# Nanobody replacements at the surface of a bacterial ABC transporter protein

The target was a bacterial ABC transporter domain-containing protein.

Target sequence: MADSHDSSVVVSEALRADDLGKRVPLPSGELTILDGVGFTIAKGEAVAIVGASGSGKSTLLSLLAGLDVPSQGRVLLDGAALSALDEDGRARVRGEKVGFVFQSFQLLPSLTALENVMLPLELRGDDDAEGPARAILSQVGLGERLGHYPRQLSGGEQQRVALARAFVTRPAVLFADEPTGNLDTTTGQAIVELLFKLNRDAGTTLVLVTHDERLAARCGRILRLDGGRLVKA

Starting nanobody, numbered sequentially along the chain: QVQLVESGGGLVQPGGSLRLSCVASGFTSSGVMDNWFRQAPGKEREFVAGVLSKLGRTYYADSVKGRFTVSRDDAKNTVYLQMNSLKPEDTGVYYCKRNDFDGLIELWGQGTQVTVSS

The predicted pose of the binder on its target:
């Protein structure tokens, strides 16, 4: 077969890293942050990426999500080769296929809870953003808080809005970056239970970046990153 | 890659009107939210109004509802803020701000001065 393109292939992988590397220039030379990272994640799988500070896990997350460009290798996200795209193309893939939950919530303070959750649907051009947004906000326990702004919400409530926003588009892949890092233990445990409940209910592929071993153990598989390399996946 | 340039500011009497423009240069293919913020001397920037690129939904701070209108002209890649019934408290530097999906990337303009005084 001479044709390298095959758009008819059903993609069973949600995420694939092929020989992934990232290097940055320094005055003293080049710093290697990631070196030869390779793995696949199946659709519907929940996978944790763990490592110490400086292991490269934040850099890896950025490359997998299309927020940064690798120095070597490539990332395929739901069949889309991110390295073949410019920033506009990566932004389009993120908007269509990616949900994000951040340690710092990242809610737009000028919008209500309902408006924050509606936003990704509206930017995608959906005709009815309000119905799905109300439904998922009720599901995360905020049915009585739809009109509240982030400044009127607790940290746990803000993270529930962020979860609702991340799942409302039914993304192909959801990235969670230290989702309980800004929460007390009890509130954090409730958020974890909600994250995994939403993940199971939606069947969404989950990539969880954390240093918390107890949280990582909730995933079906753990990828350990040390010194920019995977160790004993 | 995208630059935002505001214009249309100036000196106006209380009760008067101004129309601000924000021209976005460069390519934009994804849905965005375009916003107006303002900053009075010694104060933090505050949200004024916003508009979505696709469905055109608009948002307003309570302090400007009924007086200000935000709109887009997609053919010109321009966002407008029509300011009517201006008050001295509307004085400040007005900034255009663009957010991509989920707010991961944001871009600010340089600002345009609006002064409301007799």
């Amino acid at each position: 077969m001479a044709d390298s393109h095959d758009s008819s292939v059903v993609v069973s992988e949600a995420l694939r890293a092929d020989d992934l590397g990232k290097r940055v220039p320094l005055p003293s030379g080049e710093l290697t942050i990631l070196d030869g990272v390779g793995f696949t994640i199946a659709k519907g799988e929940a996978v944790a990426i763990v490592g110490a500070s400086g292991s490269g896990k934040s850099t890896l997350l950025s490359l997998l999500a299309g927020l940064d460009v690798p120095s070597q290798g490539r990332v395929l996200l739901d069949g889309a080769a991110l390295s073949a795209l410019d920033e506009d193309g990566r932004a389009r893939v993120r908007g269509e296929k990616v949900g994000f939950v951040f340690q710092s919530f990242q809610l737009l303070p000028s919008l209500t809870a309902l408006e924050n959750v509606m936003l990704p649907l509206e930017l995608r051009g959906d005709d009815d953003a309000e119905g799905p947004a109300r439904a998922i906000l009720s599901q995360v326990g905020l049915g009585e808080r739809l009109g509240h702004y982030p400044r009127q919400l607790s940290g746990g409530e803000q993270q529930r809005v962020a979860l609702a926003r991340a799942f409302v588009t039914r993304p192909a892949v959801l990235f969670a970056d230290e989702p309980t890092g800004n929460l007390d233990t009890t509130t954090g445990q409730a958020i974890v239970e909600l994250l995994f409940k939403l993940n199971r209910d939606a069947g969404t592929t989950l990539v969880l970046v954390t240093h918390d071993e107890r949280l990582a153990a909730r995933c079906g598989r753990i990828l350990r990153l040390d010194g920019g390399r995977l160790v004993k996946a | 890659q995208v630059q935002l340039v505001e214009s249309g500011g100036g000196l106006v009497q209380p009760g008067g009107s101004l129309r601000l423009s924000c021209v976005a240069s460069g390519f934009t293919s994804s849905g965005v939210m375009d916003n107006w913020f303002r900053q009075a001397p010694g104060k933090e920037r505050e949200f004024v109004a916003g508009v979505l690129s696709k469905l055109g939904r608009t948002y307003y701070a309570d302090s400007v509802k009924g007086r200000f209108t935000v709109s887009r002209d997609d053919a010109k890649n321009t966002v407008y803020l029509q300011m009517n019934s201006l008050k001295p408290e509307d004085t400040g530097v007005y900034y255009c701000k663009r957010n991509d999906f989920d707010g991961l990337i944001e871009l600010w303009g340089q600002g345009t001065q609006v002064t409301v005084s007799s």

All structures and binding effects described here were computed, and none has been checked by experiment.

## CDR3 and neighboring CDR1

The first mutant combined F27R and L104I. Binder Phe27 in CDR1 had grazed target Asp88, and Leu104 in CDR3 had rested on target Phe102. The pair was predicted to stabilize the complex and became the incumbent. In a shifted pose, Ile104 reached target Phe100 as well as Phe102, Arg27 skimmed target Glu87, and binder Tyr59 left target Glu115. Broader aromatic contact may have helped.

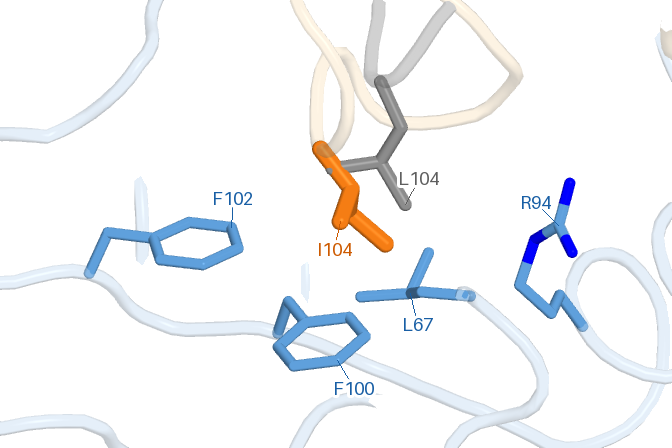
L104I near target Phe100 and Phe102, with the old side chain gray, the new one orange and target residues blue. Here and below, any dashes link polar atoms that lie close in one sampled model; the text counts only contacts that most of the models share.

Next came the reversion R27F with N99D and G103R. Binder Asn99 had lain against target Leu108, while Arg27 and Gly103 had brushed target Glu87 and Gln106, respectively. Modeling indicated a more stable complex, and all three were kept. The pose moved: Phe27 had no consistent partner, Asp99 stayed on target Leu108, and Arg103 met target Leu67 and formed a salt bridge with Glu87, despite the nearby positive charge of target Arg94. Binder Asp102 paired with that arginine, and Phe101 reached target Arg165. The added salt bridges plausibly contributed.

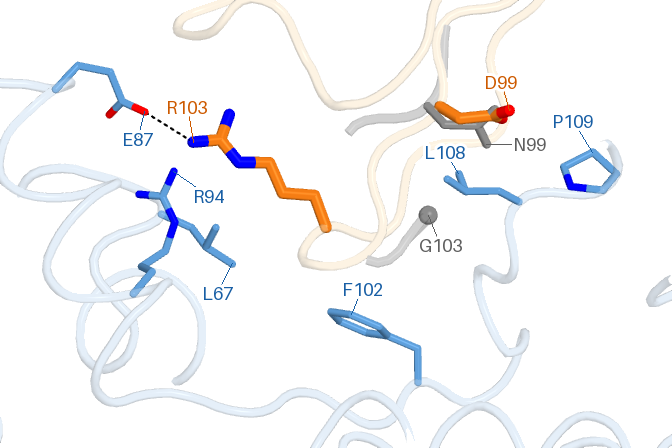
G103R and N99D near target Leu67, Glu87, Arg94 and Leu108, with the old binder overlaid on the new pose.

D100K and F101W altered binder Asp100, which lightly touched target Gln106 and Leu108, and Phe101, which sat against target Leu119, Pro120, Leu123 and Arg165. This mutant was predicted to destabilize the complex and was dropped. Lys100 only grazed target Leu108, and Trp101 kept the hydrophobic partners but lost target Arg165. Either the larger ring or the charge reversal could have been responsible.

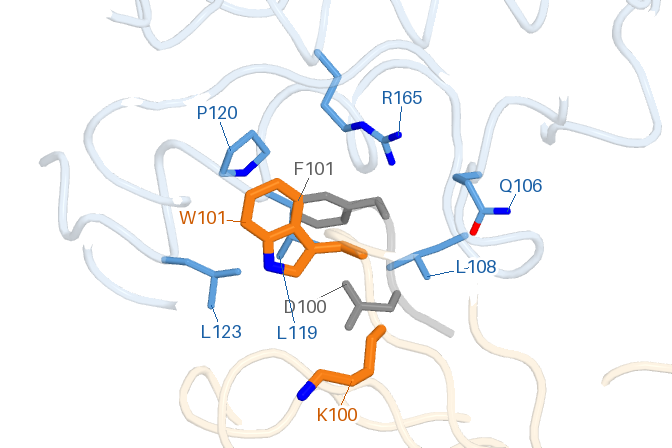
F101W and D100K among target Leu108, Leu119, Leu123 and Arg165.

V32K and D99A replaced binder Val32, which contacted target Leu119, and Asp99, which contacted target Leu108. The predicted destabilization was large, and the incumbent stood. No reliable pose emerged, so new contacts could not be assigned. Burying a lysine beside leucine would be costly, although losing the aspartate may also have mattered.

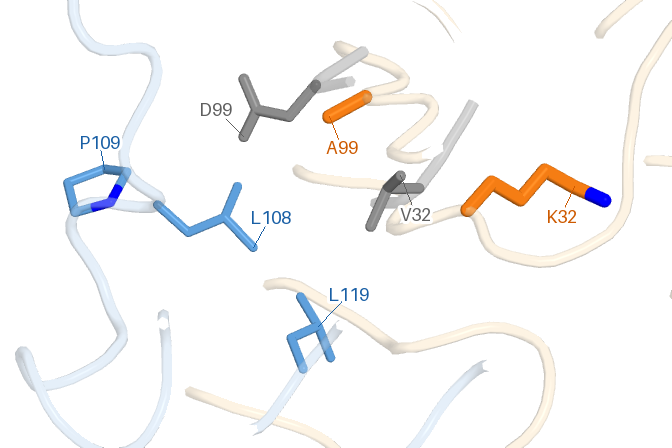
V32K and D99A with target Leu108, Pro109 and Leu119.

F101L, D102K and R103V were made together. Binder Phe101 had occupied the patch around target Leu119, while Asp102 and Arg103 had formed salt bridges with target Arg94 and Glu87, respectively. A less stable complex was predicted, and none was retained. Leu101 and Val103 made only glancing contacts. Lys102 took over the bridge to target Glu87 but lay close to Arg94, so looser packing and charge repulsion were both possible causes.

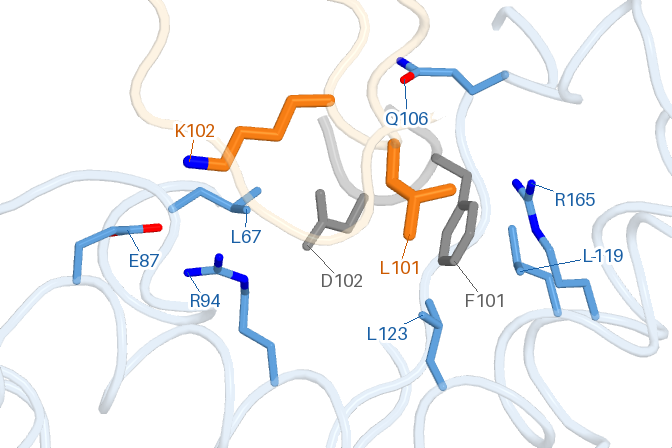
F101L and D102K near target Glu87, Arg94, Leu119 and Leu123.

## The patch around target Leu119

L52I changed a CDR2 residue that leaned on target Leu119. This replacement alone was predicted to stabilize the complex and was carried forward. Ile52 kept the same partner, but binder Lys54 gained a hydrogen bond to the backbone of target Leu123. Binder Phe101 exchanged target Pro120 and Arg165 for Leu108, and Asp102 traded its salt bridge with target Arg94 for a backbone hydrogen bond. Branching closer to the backbone may have reseated the surrounding loops.

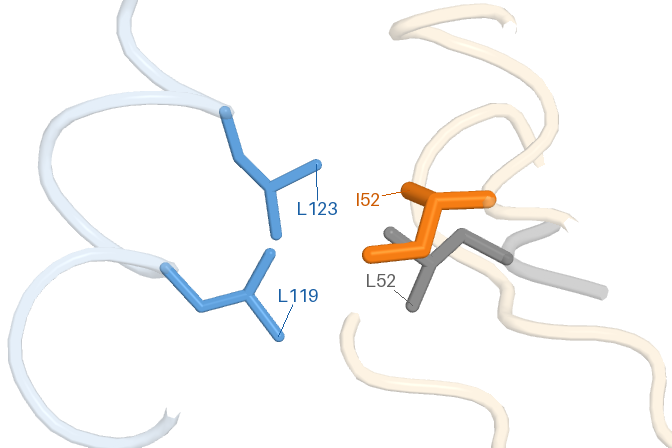
L52I beside target Leu119 and Leu123.

D99P was paired with F101L. Both original residues had touched target Leu108, and Phe101 had also met target Leu119 and Leu123. The calculation pointed to destabilization, leaving the incumbent in place. Pro99 held target Leu108, while Leu101 contacted target Leu119 and Arg165, and binder Asp102 regained its salt bridge. Proline may have constrained the loop unfavorably, or leucine may have filled the patch less well than a ring.

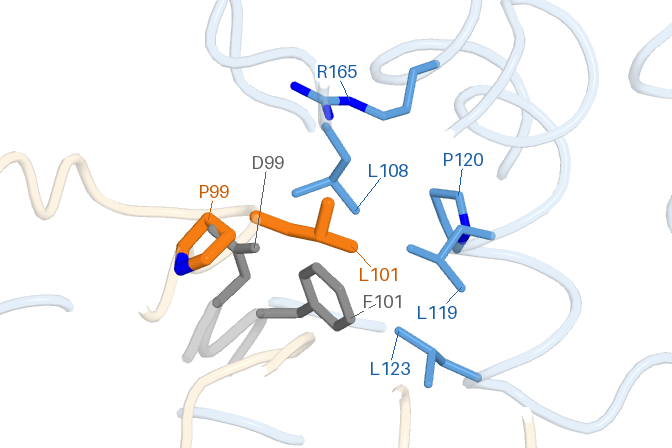
F101L and D99P with target Leu108, Leu119, Leu123 and Arg165.

## The surface around target Glu87 and Phe102

R103N and I104W replaced binder Arg103, then salt-bridged to target Glu87 and Asp88, and Ile104, which lay against target Leu67, Phe100 and Phe102. Predicted stability was essentially unchanged, and the incumbent was kept. Asn103 hydrogen-bonded to target Arg94, Trp104 added that arginine to the existing partners, and binder Phe37 reached target Pro109. These gains may have offset the lost salt bridges.

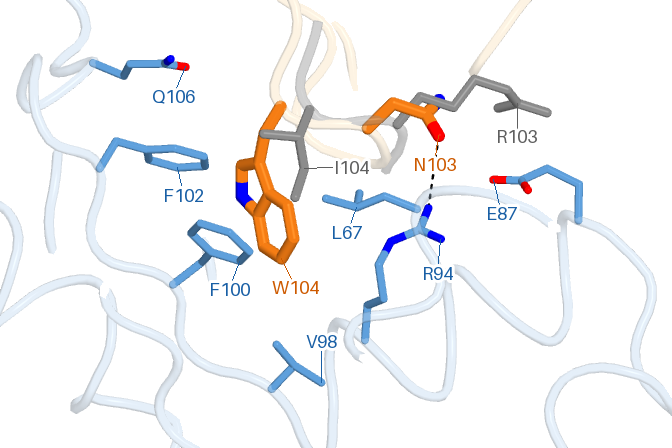
I104W and R103N near target Leu67, Arg94, Phe100 and Phe102.

D102T and R103D removed the same bridging arginine along with binder Asp102, which touched target Ala91 and shared a backbone hydrogen bond with Arg94. They were predicted to destabilize the complex and were discarded. In an altered pose, Thr102 met target Phe100, Asp103 made only marginal contacts, and binder Ile104 lost target Leu67 and Phe100, although Val32 and Phe101 gained packing. The acidic target residues Glu87 and Asp88 may have repelled the new aspartate.

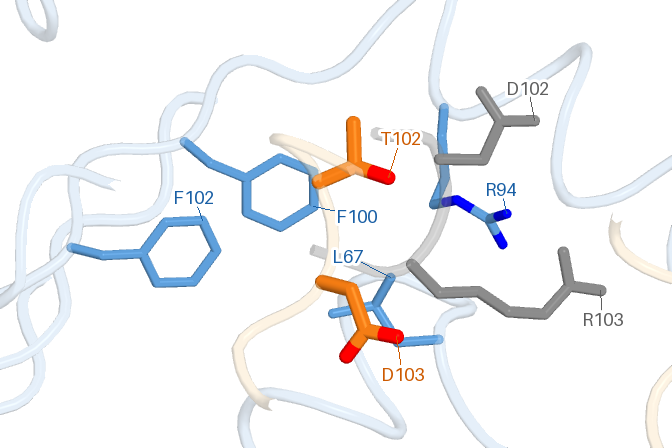
R103D and D102T near target Arg94, Phe100 and Phe102, with the old binder overlaid on the new pose.

Another mutant carried L55Y, F101L and R103P. Binder Leu55 had rested on target Glu122, Phe101 on the target's leucine patch, and Arg103 beside its acidic pair. Strong destabilization was predicted, and the incumbent remained. As the pose shifted, Tyr55 kept target Glu122, Leu101 met target Pro120 and Leu123, and Pro103 lay on target Phe102. Losing the ring and the arginine's salt bridges while stiffening the loop may have compounded the cost.

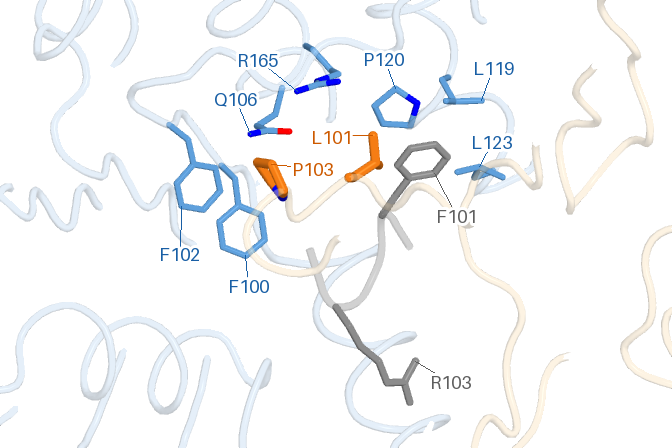
F101L and R103P near target Phe102, Pro120 and Leu123, with the old binder overlaid on the new pose.

## Contacts near target Leu123, Arg94 and Gln106

G31V added a side chain where CDR1 had only brushed target Leu123. It was predicted to destabilize the complex and was not adopted. Val31 settled against that leucine, but binder Lys54 lost both its packing and its hydrogen bond there. The valine apparently displaced a more useful interaction.

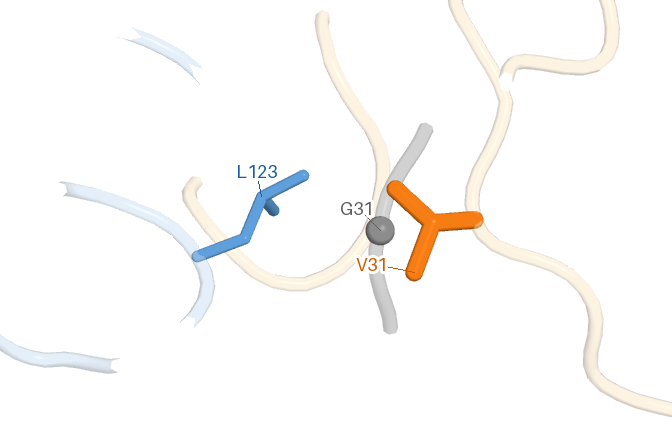
G31V beside target Leu123.

D102V changed only binder Asp102, still in contact with target Ala91 and Arg94. The modeled complex was destabilized, so aspartate stayed. Val102 preserved both the packing and the backbone hydrogen bond, leaving the result unexplained by direct contacts. Longer-range attraction to target Arg94 may have been lost.

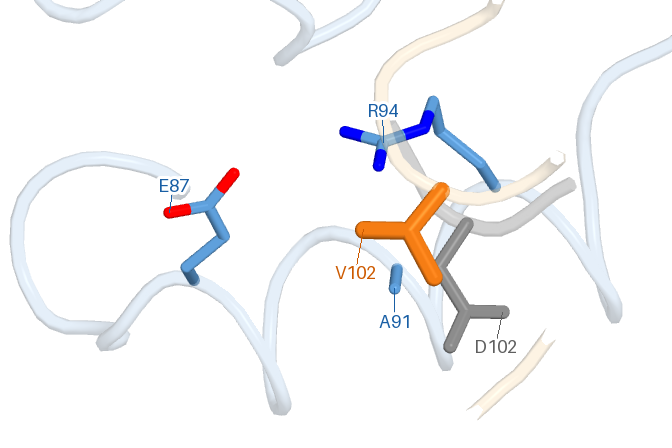
D102V with target Glu87, Ala91 and Arg94.

S30T, D102E and R103I followed. Binder Ser30 had lacked a steady partner, Asp102 had adjoined target Ala91 and Arg94, and Arg103 had bridged to target Glu87 and Asp88. Together they were predicted to stabilize the complex, giving a new incumbent. Thr30 remained unengaged, but in the shifted pose Glu102 formed a salt bridge with target Arg94 and touched Phe100. Ile103 met target Leu67, and both it and binder Asp100 made backbone hydrogen bonds to target Gln106. Glutamate's longer reach and these bonds may have outweighed the loss of Arg103's bridges, the Lys54 hydrogen bond and some Ile104 packing.

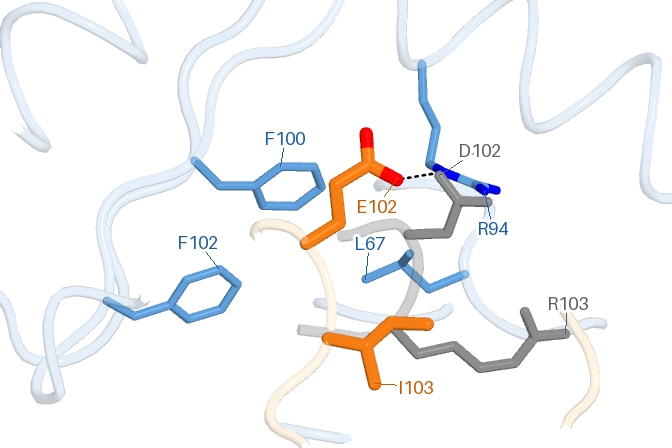
D102E and R103I near target Leu67, Arg94 and Phe100, with the old binder overlaid on the new pose.

F101L was then made alone, at a ring that contacted target Leu119, Pro120, Leu123 and Arg165. The prediction was a destabilized complex, and phenylalanine was retained. Leu101 gained target Leu108 but lost Leu123. Binder Met33 also left target Leu111, and Asp100 lost its bond to target Gln106, suggesting that the ring helped position neighboring contacts.

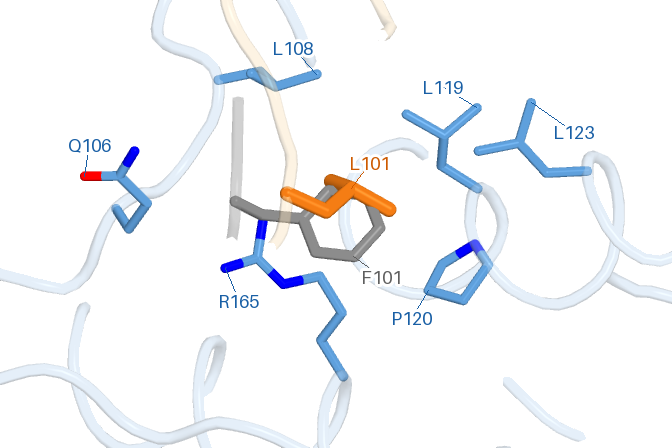
F101L among target Leu108, Leu119, Pro120, Leu123 and Arg165.

N35T, D100L and I104Y altered binder Asn35, hydrogen-bonded to target Ser110, along with Asp100 and Ile104, which both engaged target Gln106. The combination was predicted to destabilize the complex greatly and was set aside. Thr35 and Leu100 had no lasting contacts, while Tyr104 spread across target Phe102, Gln106 and Arg165. Binder Ile103 lost its backbone bond, and Met33 and Glu102 lost some packing. The missing hydrogen bonds were a likely cause, though no replacement was isolated.

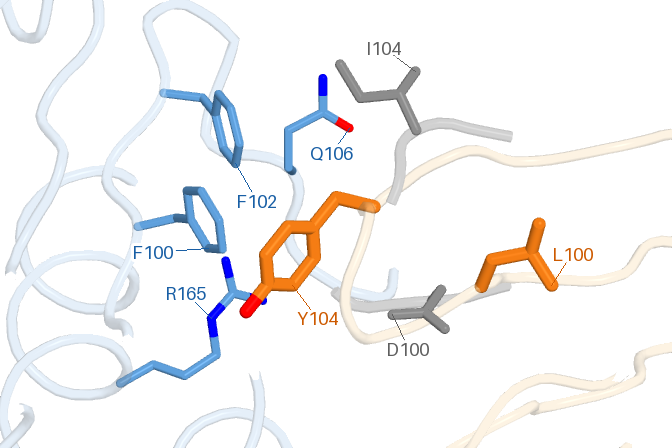
I104Y and D100L near target Phe102, Gln106 and Arg165, with the old binder overlaid on the new pose.

## The whole interface

The best design carried S30T, L52I, N99D, D102E, G103I and L104I. It was predicted to form a far more stable complex than the starting nanobody, with a confidently modeled interface.

Final sequence: QVQLVESGGGLVQPGGSLRLSCVASGFTSTGVMDNWFRQAPGKEREFVAGVISKLGRTYYADSVKGRFTVSRDDAKNTVYLQMNSLKPEDTGVYYCKRDDFEIIIELWGQGTQVTVSS

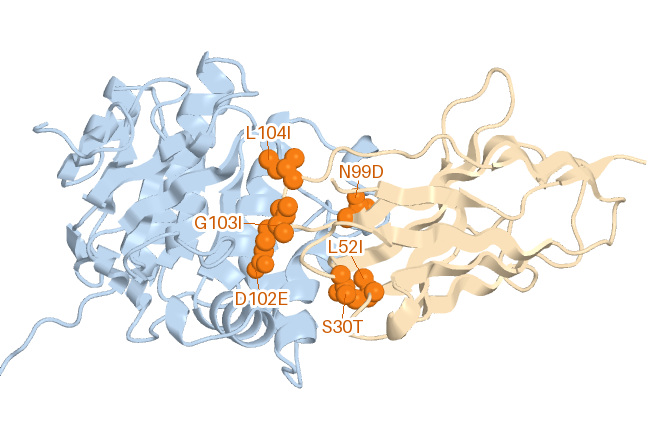
The final complex, with the target pale blue, the binder pale orange and side chains differing from the start as orange spheres.

The predictions favored hydrophobic coverage of target Leu119 and Leu123 by binder Val32, Ile52, Leu55 and Phe101. Single replacements supported isoleucine over leucine at 52, phenylalanine over leucine at 101, and glycine over valine at 31. They also favored aspartate over valine at 102, where glutamate later faced target Arg94, consistent with a preference for an acid.

Evidence elsewhere came from combined replacements. Binder position 103 accommodated arginine toward target Glu87 or isoleucine toward Leu67, and 104 suited a hydrophobic side chain. The preferred model kept Asp99 against target Leu108, Asn35 bonded to target Ser110, and the CDR3 backbone bonded to target Gln106. Binder Arg57 also bridged to target Glu122, but was never varied. With less certainty about individual causes, the predictions disfavored lysine at binder 32, 100 or 102, tryptophan at 101, aspartate at 103, and proline at 99 or 103.